# A Nanobody Against a DUF1311 Protein

A surface that mixes charges of both signs with exposed hydrocarbon poses a delicate problem: a partner must cover the nonpolar parts without stranding the charges beside them. The target here, a DUF1311 domain-containing protein from Geobacteraceae, offered such a surface, with Asp62, Arg89 and Arg95 sharing a helical site with Tyr69 and Leu92.

Target sequence: MRGLTITVCLLTILLTATSSHSALKITETDRIDDAYSACLDKSKGVTANMNNCSGDAISKMDKRMNQVYKALMEKLPKPKQELLKNTQRKWLAWRTTEQDLSYALDPNEGGTLQSVSAGGFAYEMLKRRVQELERYLNELEL

Starting nanobody: QVQLVESGGGLVQAEGSLRLSCLVSGDIFDIYILGWYRQAPGKQREFVARINDEDDTKYADSVRGRFTISKDNSKKTLYLQMGSLQPEDTAVYYCRLDQSITYWGQGTQVTVSS

Folding the sequences together gives this model.
């Protein structure tokens, strides 16, 4: 029964070749997130510096969203392009109202920490949506 | 970095007209909403009109039929044509862009005298 050993080796090679492929696609979002965390660490809790960190991170993640959205639109056939446009438009509307609710419910209302919390929340909503779009793009690029 | 710059505000008599402009500099995404908001003294900022990337429009009830929102994509400019102006329209008018985040302009004063 020596032939089963050769077949198992071929299957193992095939499985390892397919498994390494998807883990590497999210590195730019991770770089932005790491830079944001490092910026916050260097801010020493000063609210003006923390707000600058959030502004920079949001700007970079904003550009990343546009890149991923455009890449998706280039790969999708027109009926699916309309689905993506629709969901992105609904996300935009939802994000606006969710940001308003989060700001209104902030326990730091009226203090300087409220702007810091709002910036962090806006960044996290943006990052989460970018990661969702990146997952779609990764599936198309397989 | 996105920036919004409003212009065209000023003093006008009741029943007059003004056209506001908002120049958008920086990257505009494929999916966006451009809008006008206003804030009268002692009041909260309120919605006036919006237009999206497909030219779909919406107006506040208080301005419908008197104001017209439009845009010129080649000039990256948003417009608000305001007609039949009344003293109650006196406010600072703000341009707003929603794409991945929200951007605001500095505002332009509109004053309607009786």
């Amino acid at each position: 029964m020596r032939g089963l050993t050769i077949t198992v080796c071929l299957l193992t090679i095939l499985l390892t070749a397919t498994s390494s492929h998807s883990a590497l696609k999210i590195t730019e979002t991770d770089r932005i997130d790491d830079a944001y965390s490092a910026c916050l660490d260097k801010s020493k809790g000063v609210t003006a510096n923390m707000n600058n960190c959030s502004g920079d991170a949001i700007s970079k993640m904003d550009k990343r969203m546009n890149q991923v959205y455009k890449a998706l639109m280039e790969k999708l056939p027109k009926p699916k392009q309309e689905l993506l446009k629709n969901t992105q438009r609904k996300w935009l509307a939802w994000r606006t109202t969710e940001q308003d609710l989060s700001y209104a419910l902030d326990p730091n209302e009226g203090g300087t920490l409220q702007s810091v919390s709002a910036g962090g929340f806006a960044y996290e909503m943006l990052k989460r949506r970018v990661q969702e779009l990146e997952r779609y793009l990764n599936e198309l690029e397989l | 970095q996105v920036q919004l710059v409003e212009s065209g505000g000023g003093l006008v008599q009741a029943e007059g007209s003004l056209r506001l402009s908002c120049l958008v500099s920086g990257d505009i995404f494929d999916i966006y909403i451009l809008g006008w908001y206003r804030q009268a003294p002692g009041k909260q900022r309120e919605f006036v009109a919006r237009i999206n990337d497909e030219d779909d429009t919406k107006y506040a009830d208080s301005v419908r039929g008197r104001f017209t929102i439009s845009k010129d994509n080649s000039k990256k400019t948003l417009y608000l044509q305001m007609g039949s102006l009344q003293p109650e329209d006196t406010a600072v008018y703000y341009c707003r862009l929603d794409q991945s985040i929200t951007y605001w302009g500095q505002g332009t004063q509109v004053t309607v005298s009786s």

All structures and outcomes were computed rather than measured, with each substitution judged by how a structure prediction model rated the interface. Residues are numbered sequentially along each chain, not by an antibody scheme.

## The arginines and the CDR1 contact surface

Asn52Arg/Asp98His was expected to be a far weaker binder than the starting nanobody. Binder Asn52 had grazed target Arg89, while binder Asp98 had lain against target Leu92 and formed a salt bridge with Arg95. The mutant could not be placed reliably. Adding a positive charge near one arginine and removing the other's partner were both plausible causes.

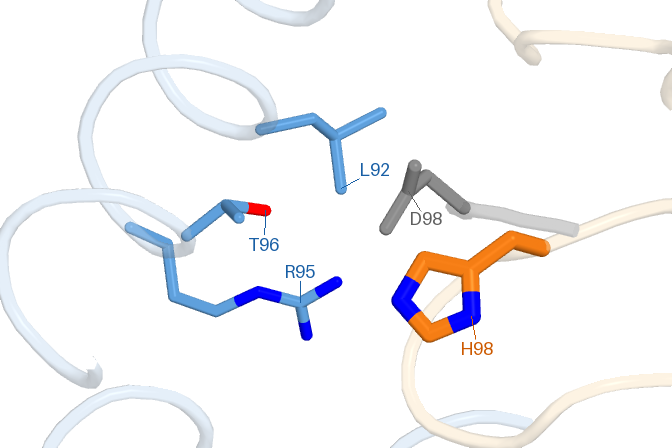
Asp98His beside target Leu92, Arg95 and Thr96, with the old side chain gray, the new one orange and target residues blue. These views use one predicted model apiece and draw its polar contacts as dashes; only those that persist from model to model count as bonds in the text.

With Phe29Ile/Ile33Val, the modelled interface improved. In CDR1, Phe29 had rested on target Asp62 and Asn66; isoleucine rested on Asn66 and Tyr69, while the smaller Val33 only brushed Leu92. Nearby, binder Asp27 gained a salt bridge to target Lys70, and binder Asp30 bonded to Tyr69 and Lys85. These polar gains may have helped, though neither substitution could be credited alone. The pair became the working design.

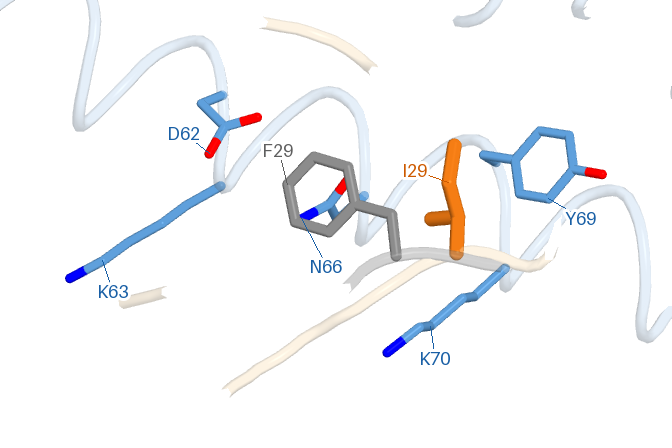
Phe29Ile with target Asp62, Lys63, Asn66, Tyr69 and Lys70.

Glu54Asp left predicted affinity essentially unchanged and was not adopted. The shorter CDR2 acid lost its salt bridge and packing with target Arg89, and CDR1 traded some contacts for others. That particular bridge therefore seemed dispensable.

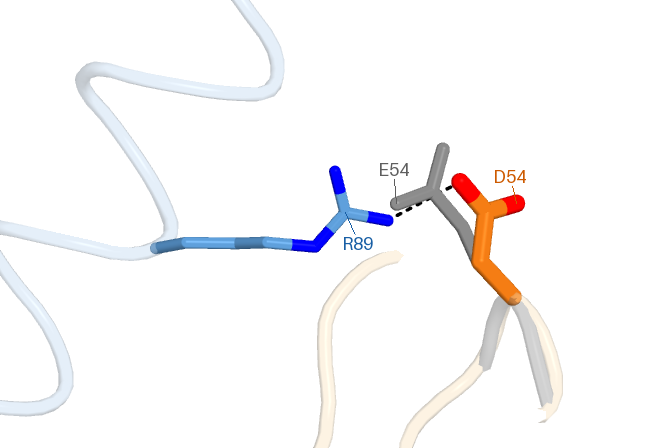
Glu54Asp near target Arg89, with the old binder superimposed on the new pose.

Asp53Glu/Thr102Leu came out far behind in the prediction. Binder Asp53 had paired with target Arg89, and Thr102 in CDR3 had hydrogen-bonded to target Arg95. No dependable pose remained. Glutamate preserved the charge, whereas leucine could not replace the hydroxyl, but their effects were not separated.

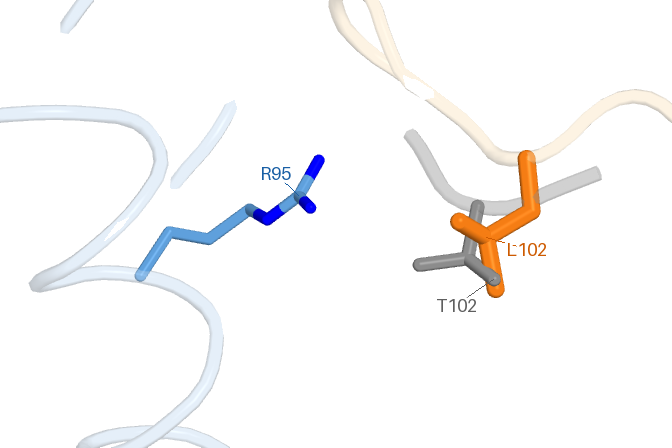
Thr102Leu beside target Arg95.

Asp53Gln alone made binding much less likely, by the model, and again left the pose uncertain. A neutral amide can hydrogen-bond but cannot form the salt bridge that aspartate had made with target Arg89. The negative charge at binder position 53 appeared to be important.

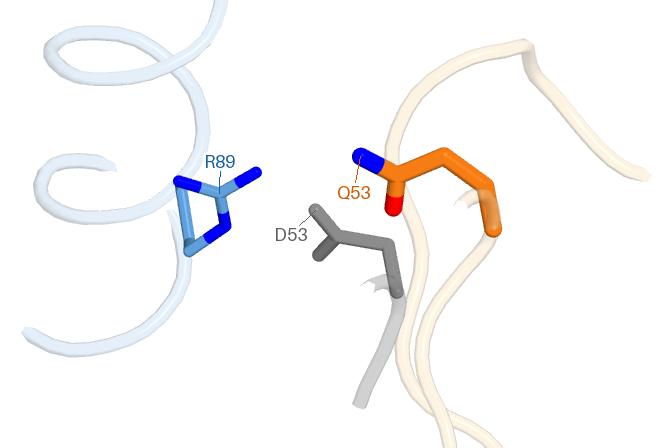
Asp53Gln beside target Arg89.

## Around Leu92 and Tyr69

The modelled interface deteriorated with Val33Gly. Binder Val33 had made only glancing contact with target Leu92, yet without it the model found no convincing arrangement. Glycine may have removed useful nonpolar cover or loosened CDR1.

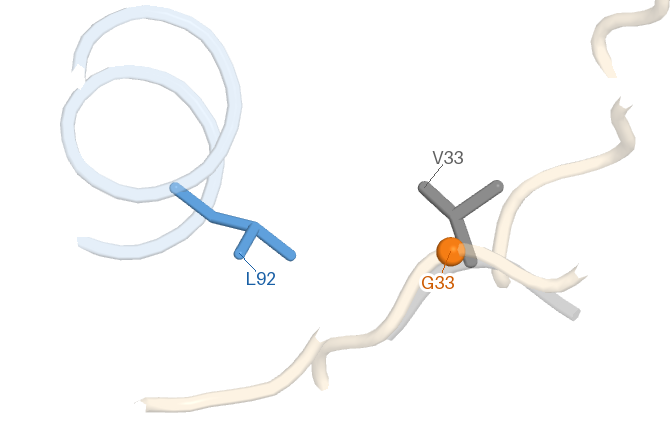
Val33Gly beside target Leu92.

Tyr32Met made no appreciable difference to the prediction and was set aside. Both side chains merely skimmed target Leu92, suggesting that the interface depended little on an aromatic ring at this binder position.

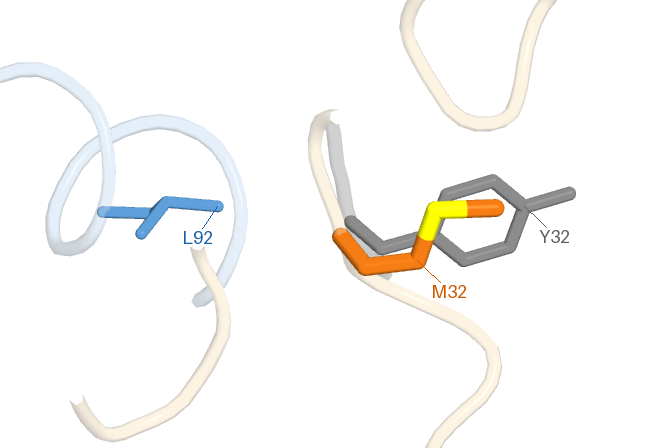
Tyr32Met beside target Leu92.

Asp30Tyr/Asp53Glu came out level with the working design in the prediction and was not retained. Binder Asp30 had bonded to target Tyr69 and Lys85; tyrosine instead lay across Asn66, Tyr69 and Lys70, with a backbone hydrogen bond to Asn66. Binder Glu53 kept the bridge to Arg89. Either acid could evidently serve there, which cast suspicion on Thr102Leu in the earlier pair without proving it responsible.

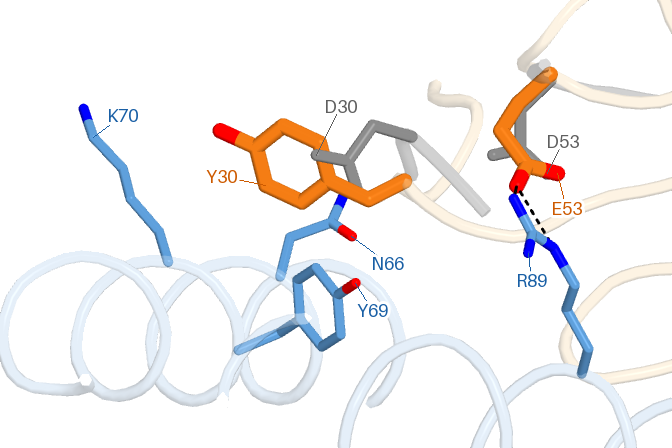
Asp30Tyr/Asp53Glu with target Asn66, Tyr69, Lys70 and Arg89, the old binder superimposed on the new pose.

## Asp62 and the CDR3 contact surface

Predicted affinity increased greatly with Ile29Arg. Where isoleucine had packed against target Asn66 and Tyr69, arginine formed a salt bridge with Asp62. The pose shifted: binder Asp27 lost its bridge to Lys70 and Asp30 left Tyr69, while framework Tyr37 and Gln44 reached target Asp100 and Glu109, respectively. The benefit probably reflected both the charge pair and the new seating. This mutant became the working design.

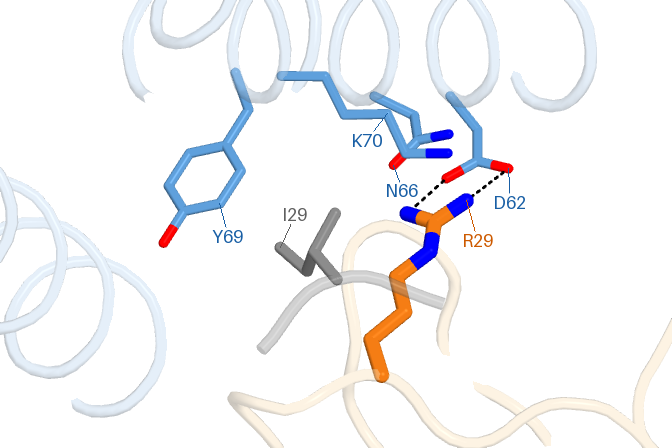
Ile29Arg with target Asp62, Asn66, Tyr69 and Lys70.

For Glu54Trp/Asp98Met, the modelled interface deteriorated sharply. Tryptophan still lay against target Arg89, but without a salt bridge. Methionine kept contact with target Thr96 while losing Leu92 and the bridge to Arg95. Since shortening Glu54 had broken its bridge harmlessly, losing binder Asp98 was the likelier cause, although tryptophan's bulk could also have contributed.

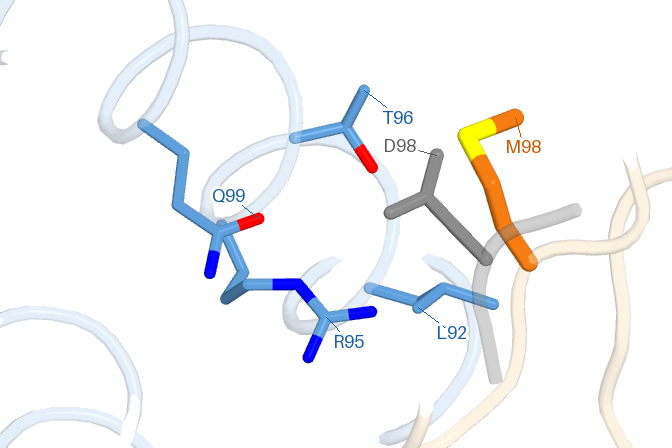
Asp98Met with target Leu92, Arg95, Thr96 and Gln99.

Ser100Gly came out ahead in the prediction and was carried forward. Binder Ser100 had touched and hydrogen-bonded to target Asp62; glycine gave this up but kept the backbone hydrogen bond to Arg95. Binder Ile31 gained contact with Tyr69, while other CDR3 contacts disappeared. The contacts did not readily explain the gain, though glycine may have eased the loop's conformation.

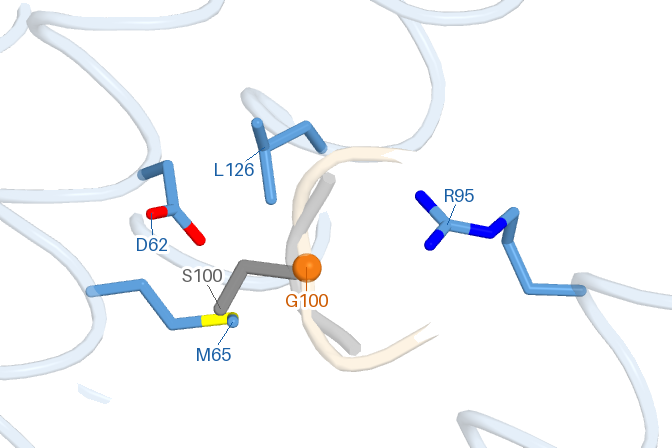
Ser100Gly with target Asp62, Met65, Arg95 and Leu126.

## The central patch and its margins

Val33Asp was expected to be a weaker binder. Valine by then packed against target Leu92, whereas aspartate scarcely reached it, and framework Tyr37 lost its hold on target Asp100. A carboxylate is costly to bury beside leucine; together with the glycine mutant, this suggested a preference for a nonpolar side chain.

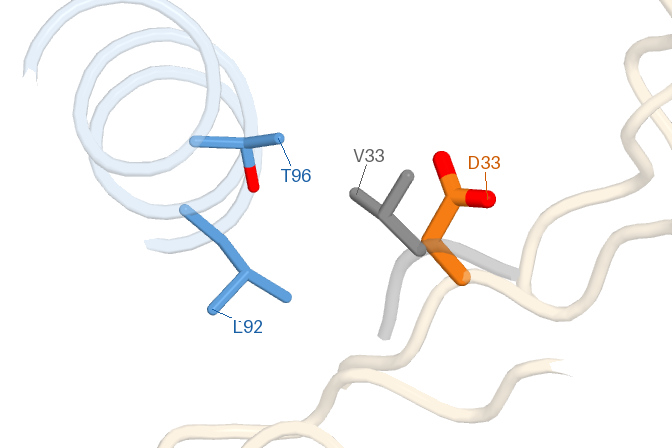
Val33Asp with target Leu92 and Thr96.

Tyr32Phe/Gln99Thr fell far behind in the prediction, with no well-defined pose. Binder Tyr32 had only brushed target Leu92, and binder Gln99 had lightly touched Asp62, Met65 and Leu92. Such faint contacts did not explain the loss. The earlier tolerance of methionine at position 32 pointed tentatively to the branched threonine disturbing CDR3.

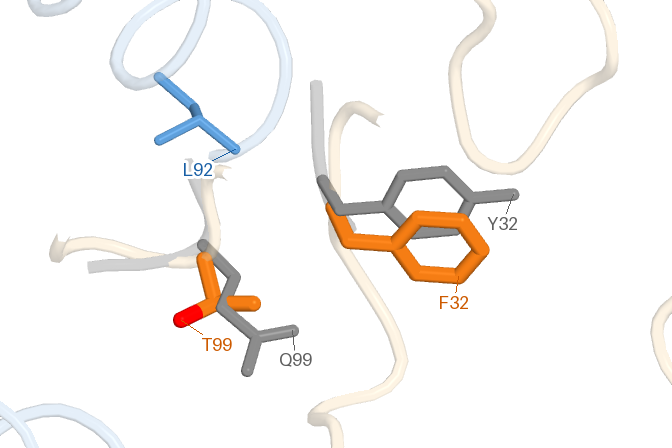
Tyr32Phe/Gln99Thr near target Leu92.

Glu54Leu/Lys58Thr was more likely to bind, by the model, and became the working design. Leucine surrendered the salt bridge to target Arg89 but still packed against it, as arginine's hydrocarbon stem allows. Neither residue at binder position 58 made a persistent target contact. The source of the improvement was unresolved.

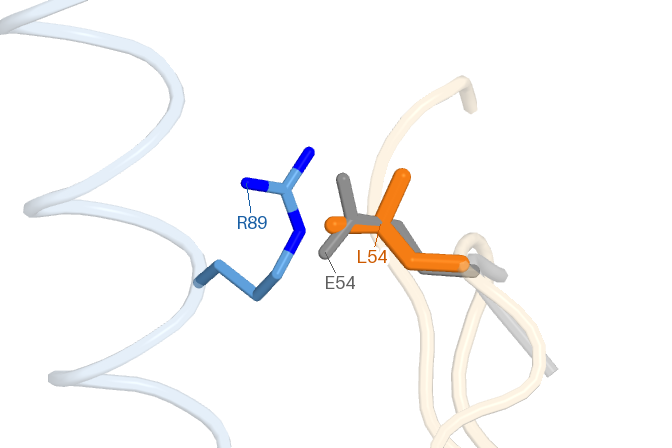
Glu54Leu beside target Arg89.

With Ile101Leu, predicted affinity held steady. The new CDR3 side chain kept contact with target Asp62 and reached Ile58, and its backbone hydrogen-bonded to Asp62. These additions brought no evident advantage, so isoleucine stayed.

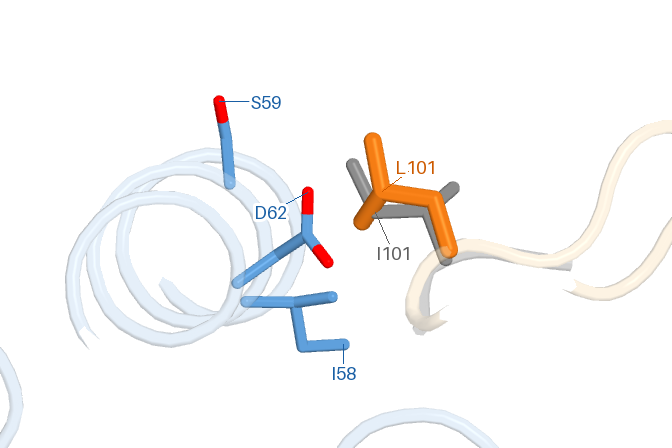
Ile101Leu with target Ile58, Ser59 and Asp62.

Val33Ile/Leu54Glu, which restored the starting residues at both positions, left the modelled interface about as good as before and was not kept. Isoleucine extended from target Leu92 to Ala93, and glutamate recovered its bridge to Arg89. Unless the effects cancelled, both binder positions accepted either residue, so Leu54 could not be assumed to explain the earlier gain.

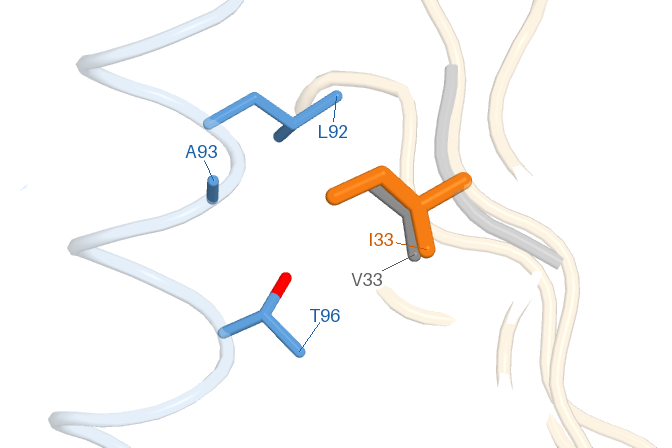
Val33Ile with target Leu92, Ala93 and Thr96.

Predicted affinity decreased with Ile31Val/Arg96Asp. Valine preserved the packing against target Lys85, Gln88 and Arg89. Binder Arg96, however, had hydrogen-bonded to target Gln99 and paired with target Asp100, and aspartate made no lasting contact. Framework Tyr37 and Arg45 also lost their contacts with target Asp100 and Tyr103, respectively. Charge reversal near an acid was the more plausible cause, though it was not tested alone.

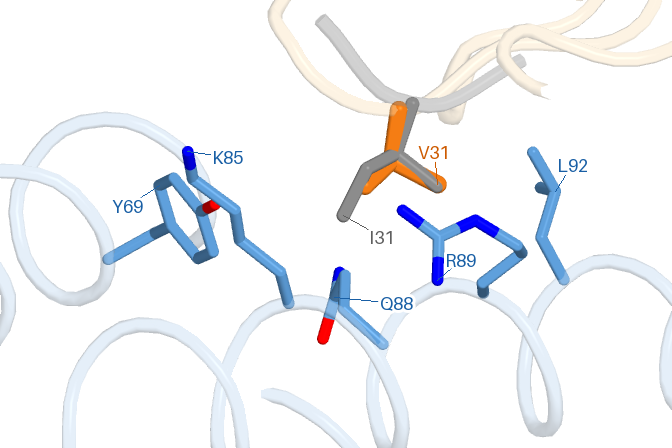
Ile31Val with target Tyr69, Lys85, Gln88, Arg89 and Leu92.

## The assembled interface

The best design overall carried Phe29Arg/Ile33Val/Glu54Leu/Lys58Thr/Ser100Gly. It was expected to be a far stronger binder than the starting nanobody, and its interface was modelled with confidence.

Final nanobody: QVQLVESGGGLVQAEGSLRLSCLVSGDIRDIYVLGWYRQAPGKQREFVARINDLDDTTYADSVRGRFTISKDNSKKTLYLQMGSLQPEDTAVYYCRLDQGITYWGQGTQVTVSS

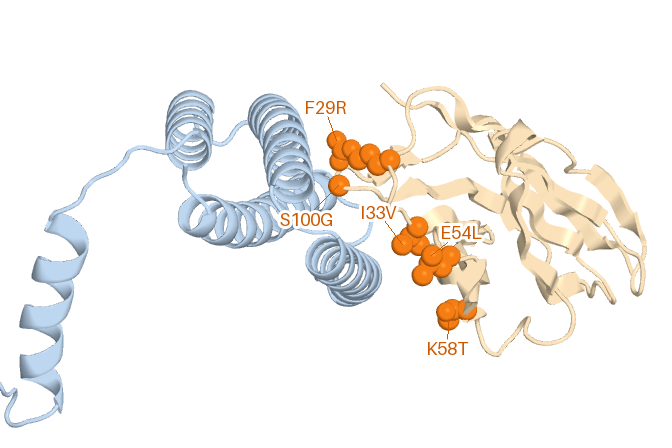
The final complex, with the target pale blue, the binder pale orange and side chains that differ from the start shown as orange spheres.

The predictions favored complementary charges around a modest nonpolar center. The clearest evidence supported arginine at binder position 29, facing target Asp62, and an acid at position 53, facing Arg89. Paired substitutions also argued for retaining binder Asp98 against target Arg95 and binder Arg96 against target Asp100, an acid that framework Tyr37 and Arg50 engaged as well.

Between these charges, the model favored valine or isoleucine at binder position 33 over target Leu92, and glycine over serine at position 100, where the backbone bonded to Arg95. Binder positions 30, 32, 54 and 101 allowed some latitude. The predictions counselled against neutralizing position 53 or placing glycine or aspartate at 33, and, less certainly, against arginine at 52 or replacing binder Arg96, Asp98, Gln99 or Thr102.